A binder for this site has to solve two chemical problems at once: covering nonpolar side chains, and finding partners for the polar side chains and backbone groups that lie among them. The target is the thiamin/hydroxymethyl pyrimidine-binding YkoF putative domain-containing protein from Lactobacillales, and the starting design is an 80-residue minibinder that meets it with two helices. All structures and binding outcomes described here come from computation, not measurement.

Target sequence: MTNEPIACAAGGIDITGCRVSLYPMKDHFAQQIVASIERTDTTAVWQQTDLFSTLFRGEAPSVVDAAAGLFINAYESKTHLVGEFTFSKGCPGDSAGDAFLNGDQAQPNKASNLMNGTFDVDCKYSFYVFRENNYMEEIATIVQLAETYGLAPRSAHYVTMLTGTANQLFGYFEAALAYAHDHLPHYVLEATVSVNSPSKKKAVSHD

Starting binder sequence: HLSRFSGLSPAAQEEAANNLQLMIYAYEVYEEEDGDEEELRDVLGSLMRQFFRKFGIEFPNENPEEAAEEMREYYEELVN

Structure prediction before any mutation:
Amino acid sequence: MTNEPIACAAGGIDITGCRVSLYPMKDHFAQQIVASIERTDTTAVWQQTDLFSTLFRGEAPSVVDAAAGLFINAYESKTHLVGEFTFSKGCPGDSAGDAFLNGDQAQPNKASNLMNGTFDVDCKYSFYVFRENNYMEEIATIVQLAETYGLAPRSAHYVTMLTGTANQLFGYFEAALAYAHDHLPHYVLEATVSVNSPSKKKAVSHD
Amino acid sequence: HLSRFSGLSPAAQEEAANNLQLMIYAYEVYEEEDGDEEELRDVLGSLMRQFFRKFGIEFPNENPEEAAEEMREYYEELVN
Repeated sequence: MTNEPIACAAGGIDITGCRVSLYPMKDHFAQQIVASIERTDTTAVWQQTDLFSTLFRGEAPSVVDAAAGLFINAYESKTHLVGEFTFSKGCPGDSAGDAFLNGDQAQPNKASNLMNGTFDVDCKYSFYVFRENNYMEEIATIVQLAETYGLAPRSAHYVTMLTGTANQLFGYFEAALAYAHDHLPHYVLEATVSVNSPSKKKAVSHD
Repeated sequence: HLSRFSGLSPAAQEEAANNLQLMIYAYEVYEEEDGDEEELRDVLGSLMRQFFRKFGIEFPNENPEEAAEEMREYYEELVN
């Protein structure tokens, strides 16, 4: 039996986090990343940028709004951009994130995201559940939800593949996290999102 | 206790330090990559406005070099 304050150790179980890493495949990519961060309104979330990524914490809808904003604001029509997203919920345990659990679930980037997130993306993601023994129906529901967002989900071992617009994708992530919040104690959604990939160039005869 | 941050909770002070690190990073990226000065002014201005909305604290100088010096000074106040 532990005497530690369980509430303090589990004190942020409602806090949602998203760690975002952006990889614009161009010269001066760091300026593009910084410009995207600047264009993103982070006032509804806790924010920390480090050598590897930007972390957002707060209410799930606000975190998705900021993560979507960061990715959408980094888009350029001819640049291959990759975003890595780790959404997680369950016991971060610090008070800074708790200050952003205020219930209004503000989405200050929503209008800009809807206007600018109309470009096509490809995504693969995995959804992991912890501290729950019977979660297969919940996972199936989460994956099936992607169909109603027009994302054409296709299963492959350990991942689900999606294709759609950025707005369809992040709208789906928000809905998936909302379902997971209501049904699962702890989860991670790990996603790779790509736009304008040159890897689809056709093979050419070599010289 | 000594500063413009003394009215913030410890958690809010940590968040302010995180935001200052971002702003300093933004300046250094533009400086290192010889970025456009007018774009840098827009970037820092926007981040400073967000900082004011979050923490109620202003940067008196609009010149990017002087603002960056202030950001470093504010950061040192928070971590010392």

Each candidate is made by mutating the reference, which is the best binder so far.

## Candidate 1: Asn18

Changing asparagine 18 to leucine seems to hurt predicted binding. On the binder's first helix, Asn18 lies against the target's Gln48 and hydrogen bonds to it. Leucine is similar in size but cannot form that bond, which may be why the candidate has no reliably modelled placement. The starting design remains the reference.

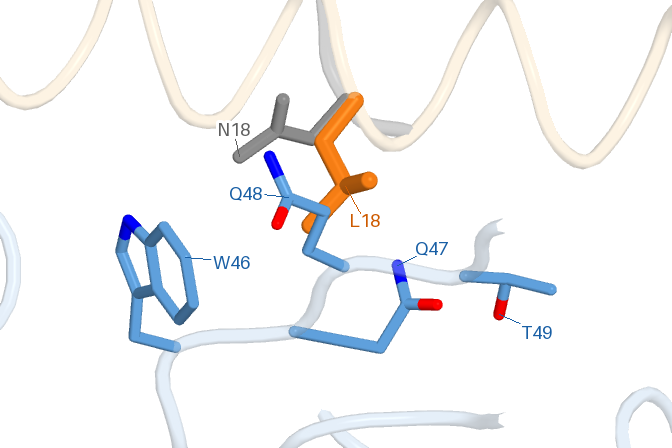
Asparagine 18 to leucine, laid onto the earlier design's pose, with the old side chain in gray, the new one in orange and the target's Trp46, Gln47, Gln48 and Thr49 in blue. Each close-up shows one of several predicted models, with close polar atoms joined by dashes; some don't hold up in repeat predictions, and the text doesn't count them.

## Candidate 2: Val29

The binder bearing valine 29 to tryptophan is predicted to engage the target less tightly than the reference does. Val29, on the first helix, rests on the target's Ala30 and Gln31. No dependable complex emerges with tryptophan, perhaps because the indole is too bulky for this close approach between helices. Valine stays.

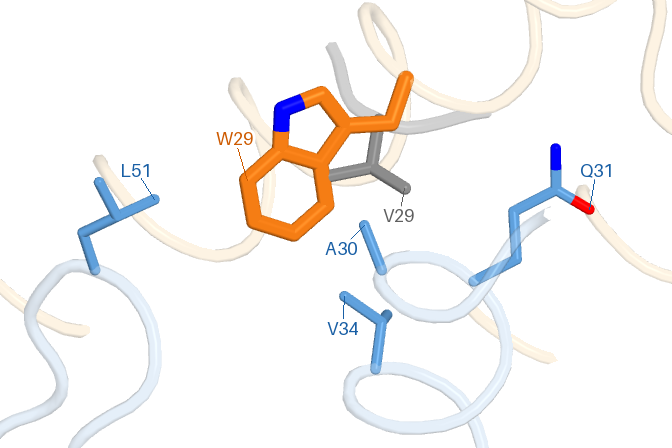
Valine 29 to tryptophan, beside the target's Ala30, Gln31, Val34 and Leu51.

## Candidate 3: Leu22

Relative to the reference, leucine 22 to phenylalanine greatly strengthens the modelled association. From the first helix, Leu22 touches the target's Ile37 and Thr49. Phenylalanine keeps both and also reaches the target's Val34, so the ring probably fills this largely nonpolar patch more completely.

Other contacts shift too. The binder's Ala11 and Glu14 pick up the target's Trp46, while its Asn18 trades a hydrogen bond to the target's Gln48 for one to the Thr49 backbone. This candidate becomes the reference.

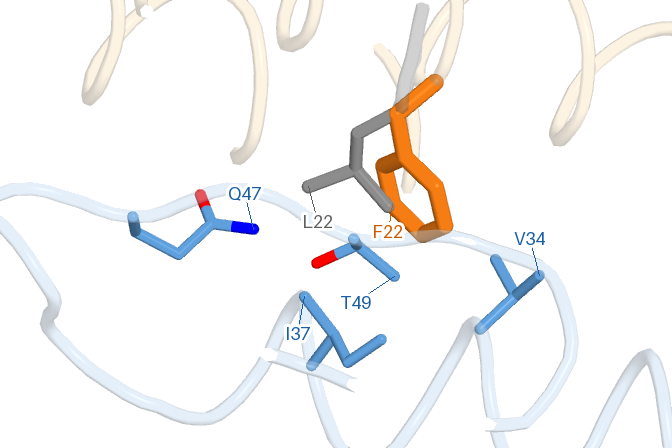
Leucine 22 to phenylalanine, with the target's Val34, Ile37, Gln47 and Thr49.

## Candidate 4: Ala12 and Ser46

With alanine 12 to isoleucine and serine 46 to glutamate in place, predicted engagement is far worse. In the reference, Ala12 on the first helix meets the target's Phe100, and Ser46 on the second hydrogen bonds to the target's Glu38. The candidate's position is uncertain. Isoleucine may crowd the ring, or the two glutamates may repel, but the effects cannot be separated. Both mutations are dropped.

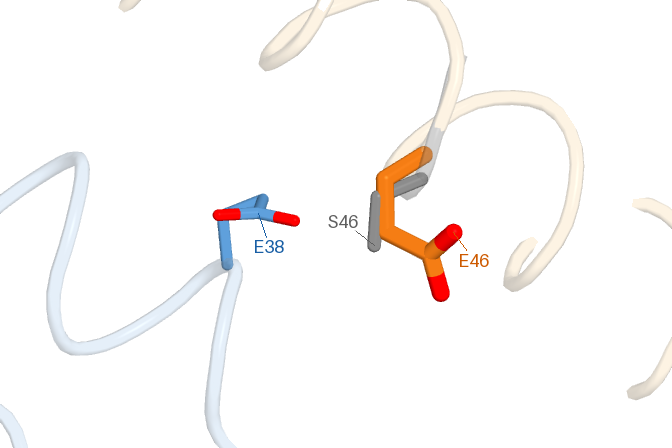
Serine 46 to glutamate, with the target's Glu38.

## Candidate 5: Gln50

Here glutamine 50 to histidine sharply lowers predicted binding. Gln50 reaches from the second helix to hydrogen bond with the target's backbone at Glu38, Thr40 and Thr42, and with the Thr42 side chain. A rigid imidazole probably cannot reproduce the geometry of that flexible amide, and no convincing bound arrangement is found. Glutamine is retained.

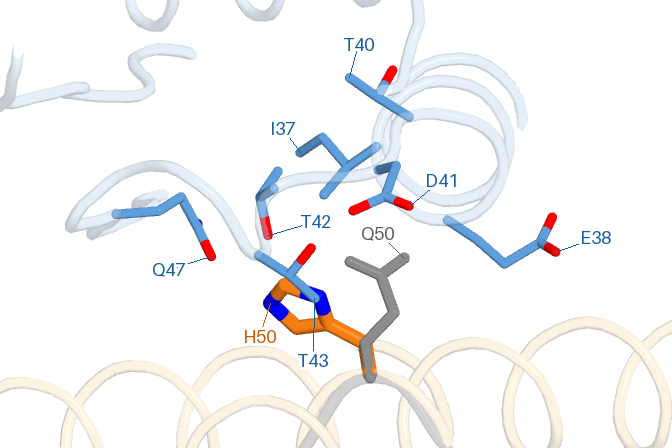
Glutamine 50 to histidine, laid onto the earlier design's pose, with target residues including Glu38, Thr40 and Thr42.

## Candidate 6: Asn19

For asparagine 19 to leucine, the computed binding outlook is strongly negative. Asn19, on the first helix, hydrogen bonds to both the backbone and the side chain of the target's Gln47. Leucine leaves the complex poorly defined, plausibly because the amide matters here. The reference is unchanged.

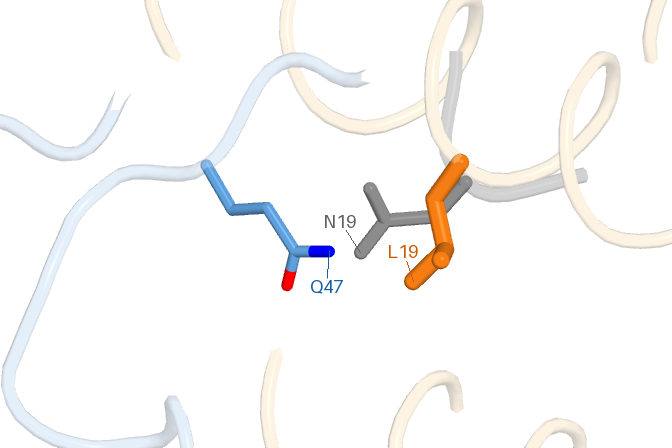
Asparagine 19 to leucine, with the target's Gln47.

## Candidate 7: Glu15

Changing glutamate 15 to aspartate seems to help predicted binding. At this first-helix position, both residues lie against the target's Trp46 and hydrogen bond to its Gln47 backbone, so their own contacts do not explain the gain.

The shorter side chain may let the helix settle differently. The binder's Asn18 now bonds to the target's Gln48 and Gln47 backbone instead of Thr49, and its Val29 reaches the target's Val34, although its Ala11 and Asn19 each lose a hydrogen bond. Asp15 is carried forward.

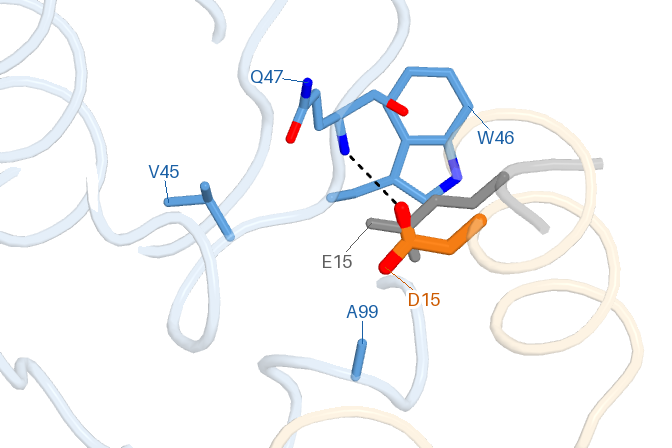
Glutamate 15 to aspartate, with the target's Val45, Trp46, Gln47 and Ala99.

## Candidate 8: Asp15 and Phe22

The binder bearing aspartate 15 to leucine and phenylalanine 22 to arginine is expected to engage the target far less tightly than the reference does. The first mutation removes the group that bonds to the target's Gln47 backbone, and the second puts a charge where a ring covered the target's Val34 and Ile37. Either could explain the lack of a credible complex, and neither is kept.

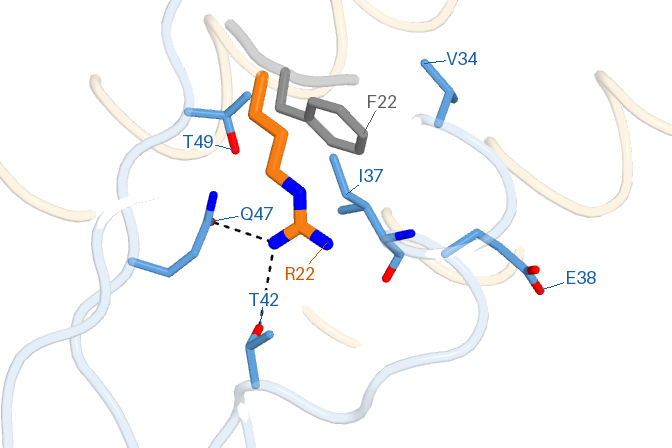
Phenylalanine 22 to arginine, with target residues including Val34, Ile37 and Thr49.

## Candidate 9: Phe22 and Glu33

Relative to the reference, phenylalanine 22 to tyrosine with glutamate 33 to histidine greatly weakens the predicted association. Tyrosine retains the target's Ile37 and Thr49 but loses Val34, which the binder's Tyr30 now touches. Further along the first helix, Glu33 hydrogen bonds to the target's Gln31, whereas histidine only grazes it. A hydroxyl in nonpolar surroundings and the missing bond may both contribute. The reference stands.

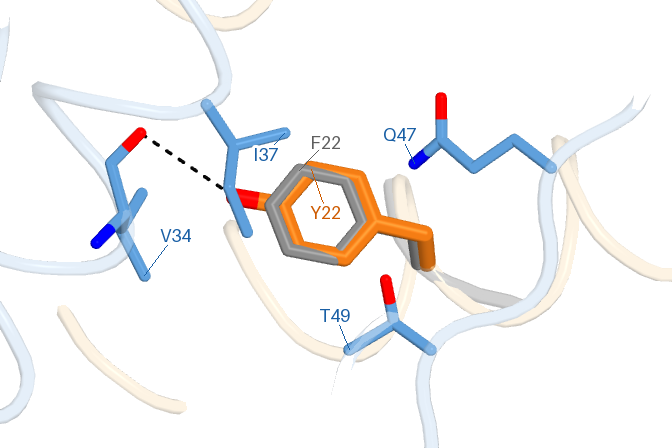
Phenylalanine 22 to tyrosine, with the target's Val34, Ile37, Gln47 and Thr49.

## Candidate 10: Phe22 and Ala26

With phenylalanine 22 to arginine and alanine 26 to leucine in place, modelled engagement is far worse. Arginine contacts the target's Ile37, Gln47 and Thr49 and hydrogen bonds to Thr42, but gives up Val34. One helical turn along, the binder's Leu26 covers that valine, which alanine hardly reached, while its Val29 loses all its target contacts. Burying a charge or wedging the helix outward could outweigh the new contacts. Both mutations are discarded.

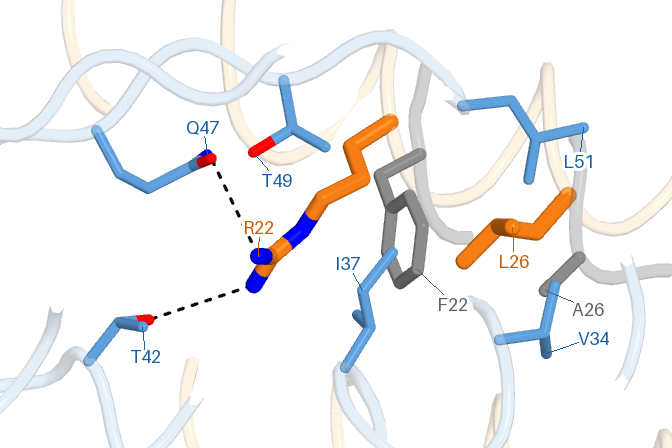
Phenylalanine 22 to arginine and alanine 26 to leucine, with target residues including Val34, Ile37, Thr42 and Thr49.

## Candidate 11: Ala11 and Tyr25

Here alanine 11 to valine together with tyrosine 25 to leucine raises predicted binding. Both lie on the first helix. Ala11 only skims the target, whereas valine settles against the target's Phe100 and Leu101. Leu25 keeps tyrosine's contact with the target's Leu51 but not with Val34, and the binder's Glu14 gains a hydrogen bond to the target's Trp46. Extra nonpolar burial is a plausible cause, though neither mutation can be credited alone. The pair enters the reference.

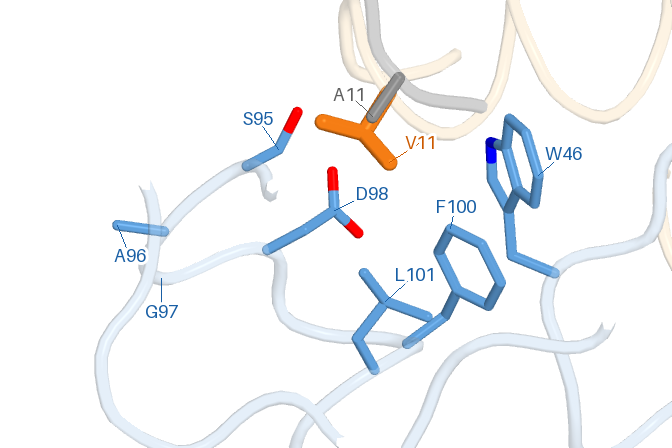
Alanine 11 to valine, with target residues including Trp46, Phe100 and Leu101.

## Candidate 12: Tyr30

For tyrosine 30 to glutamine, the predicted binding outlook is negative. Tyr30, on the first helix, leans on the target's Gln31, which the replacement scarcely reaches. The binder's Val11 and Asn18 also lose packing against the target's Leu101 and Gln47, respectively. The broad ring may help seat the helix, and it is retained.

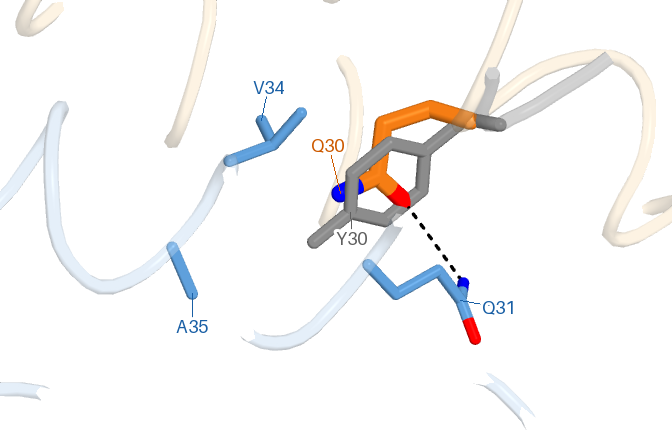
Tyrosine 30 to glutamine, with the target's Gln31, Val34 and Ala35.

## Candidate 13: Glu37

Changing glutamate 37 to proline seems to do little to predicted binding. Neither residue has a lasting contact with the target. Proline often disrupts helices, but may be tolerated this early in the binder's second helix. The reference keeps glutamate.

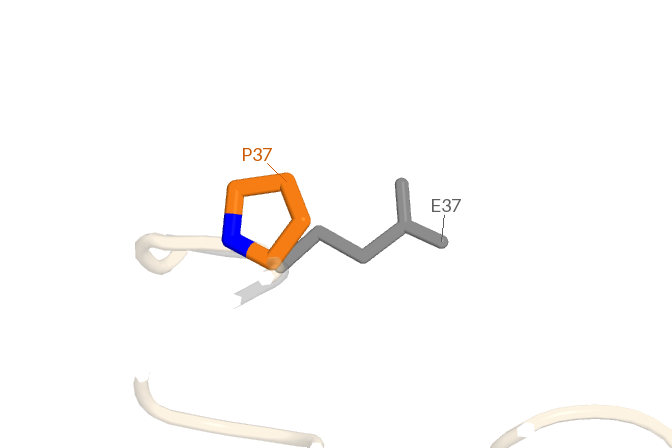
Glutamate 37 to proline, with no target residue near enough to draw.

## Candidate 14: Asn19

The binder bearing asparagine 19 to aspartate is predicted to engage the target far less tightly than the reference does. By now Asn19 only brushes the target's Thr42 and Gln47, and aspartate makes no persistent contact. The larger losses lie elsewhere: the binder's Val11 leaves the target's Phe100 and Leu101, and its Asp15 loses the bond to the target's Gln47 backbone. A second carboxylate one turn from Asp15 may unsettle this region. Taken with the leucine result, this suggests a need for a neutral polar group, and asparagine stays.

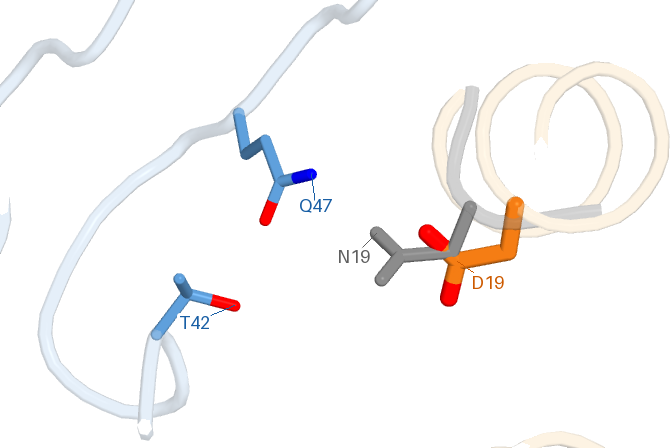
Asparagine 19 to aspartate, with the target's Thr42 and Gln47.

## Candidate 15: Met48

Relative to the reference, methionine 48 to glutamine leaves the computed association about the same. Neither side chain holds a contact with the target from this second-helix position, which fits the outcome. The mutation is not adopted.

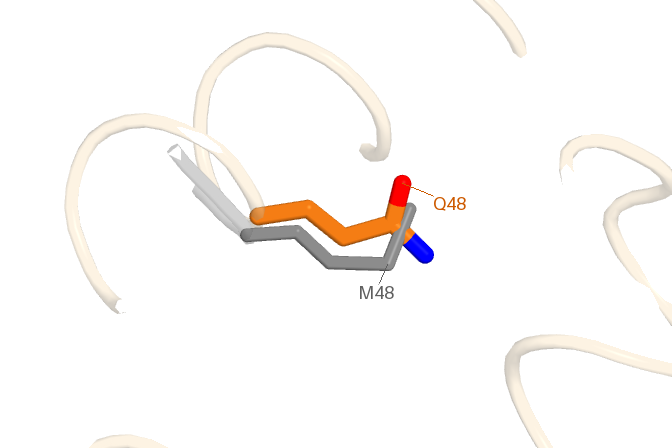
Methionine 48 to glutamine, with no target residue close enough to show.

## Candidate 16: Asp15

With aspartate 15 to leucine in place, predicted engagement is far worse. Asp15 lies against the target's Trp46 and Phe100 and bonds to its Gln47 backbone. Leucine might suit the aromatic neighbours, yet it yields no trustworthy placement, even with the binder's Phe22 intact. The hydrogen bond, which both glutamate and aspartate supply, probably matters more than added nonpolar surface. Aspartate remains.

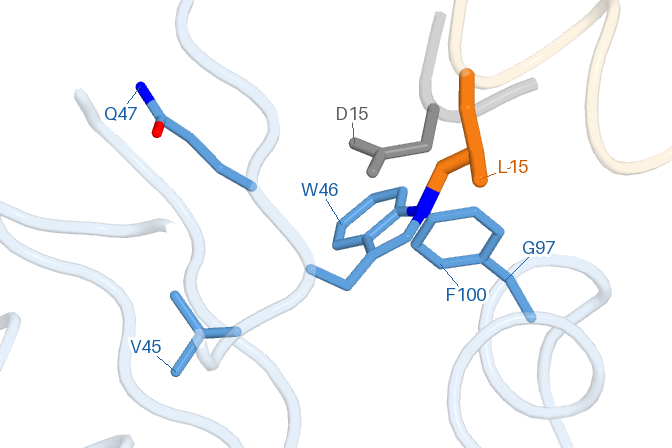
Aspartate 15 to leucine, with target residues including Trp46, Gln47 and Phe100.

## Candidate 17: Ser46

Here serine 46 to asparagine keeps predicted binding roughly steady. Both side chains touch and hydrogen bond to the target's Glu38, so either neutral donor appears adequate. The binder's Val11 loses the target's Leu101 without evident cost. The reference keeps serine.

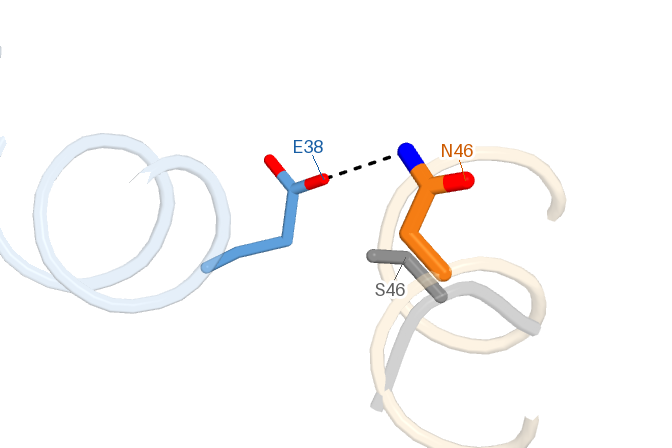
Serine 46 to asparagine, with the target's Glu38.

## The resulting design

The best design is candidate 11, which is predicted to bind far better than the start. It carries alanine 11 to valine, glutamate 15 to aspartate, leucine 22 to phenylalanine and tyrosine 25 to leucine.

Final binder sequence: HLSRFSGLSPVAQEDAANNLQFMILAYEVYEEEDGDEEELRDVLGSLMRQFFRKFGIEFPNENPEEAAEEMREYYEELVN

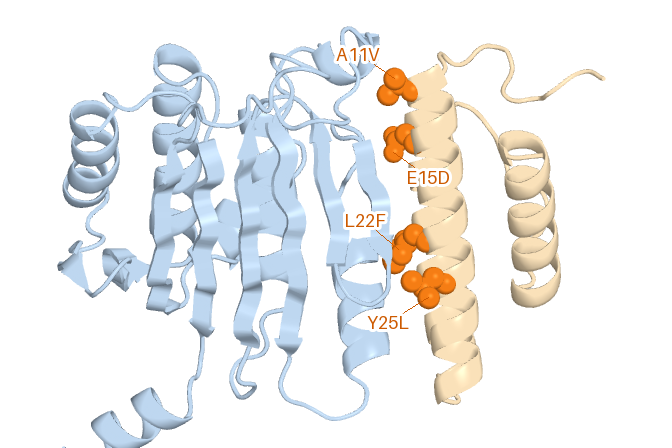
The final complex, with the target in pale blue, the binder in pale orange and the side chains that differ from the start as orange spheres.

For packing, the predictions favor phenylalanine at binder position 22, over the target's Val34, Ile37 and Thr49, supported by a compact valine at 29 and a tyrosine ring at 30. They also favor the binder's Val11 and Leu25, tested only together, the first against the target's Phe100 and Leu101 and the second against its Leu51.

For polar recognition, they favor a short carboxylate at binder position 15 and neutral amides at 18 and 19, along the target's strand around Gln47. On the second helix, they favor glutamine at 50 to bond with the target's backbone, and a small neutral donor at 46. The binder's Glu33, Arg53 and Lys54 add polar contacts whose individual worth is untested.

The predictions argue against leucine in place of the hydrogen-bonding residues at binder positions 15, 18 and 19, and against aspartate at 19, tryptophan at 29, glutamine at 30 and histidine at 50. Polar or charged groups at 22 and glutamate at 46 also look best avoided, although that evidence comes only from paired mutations.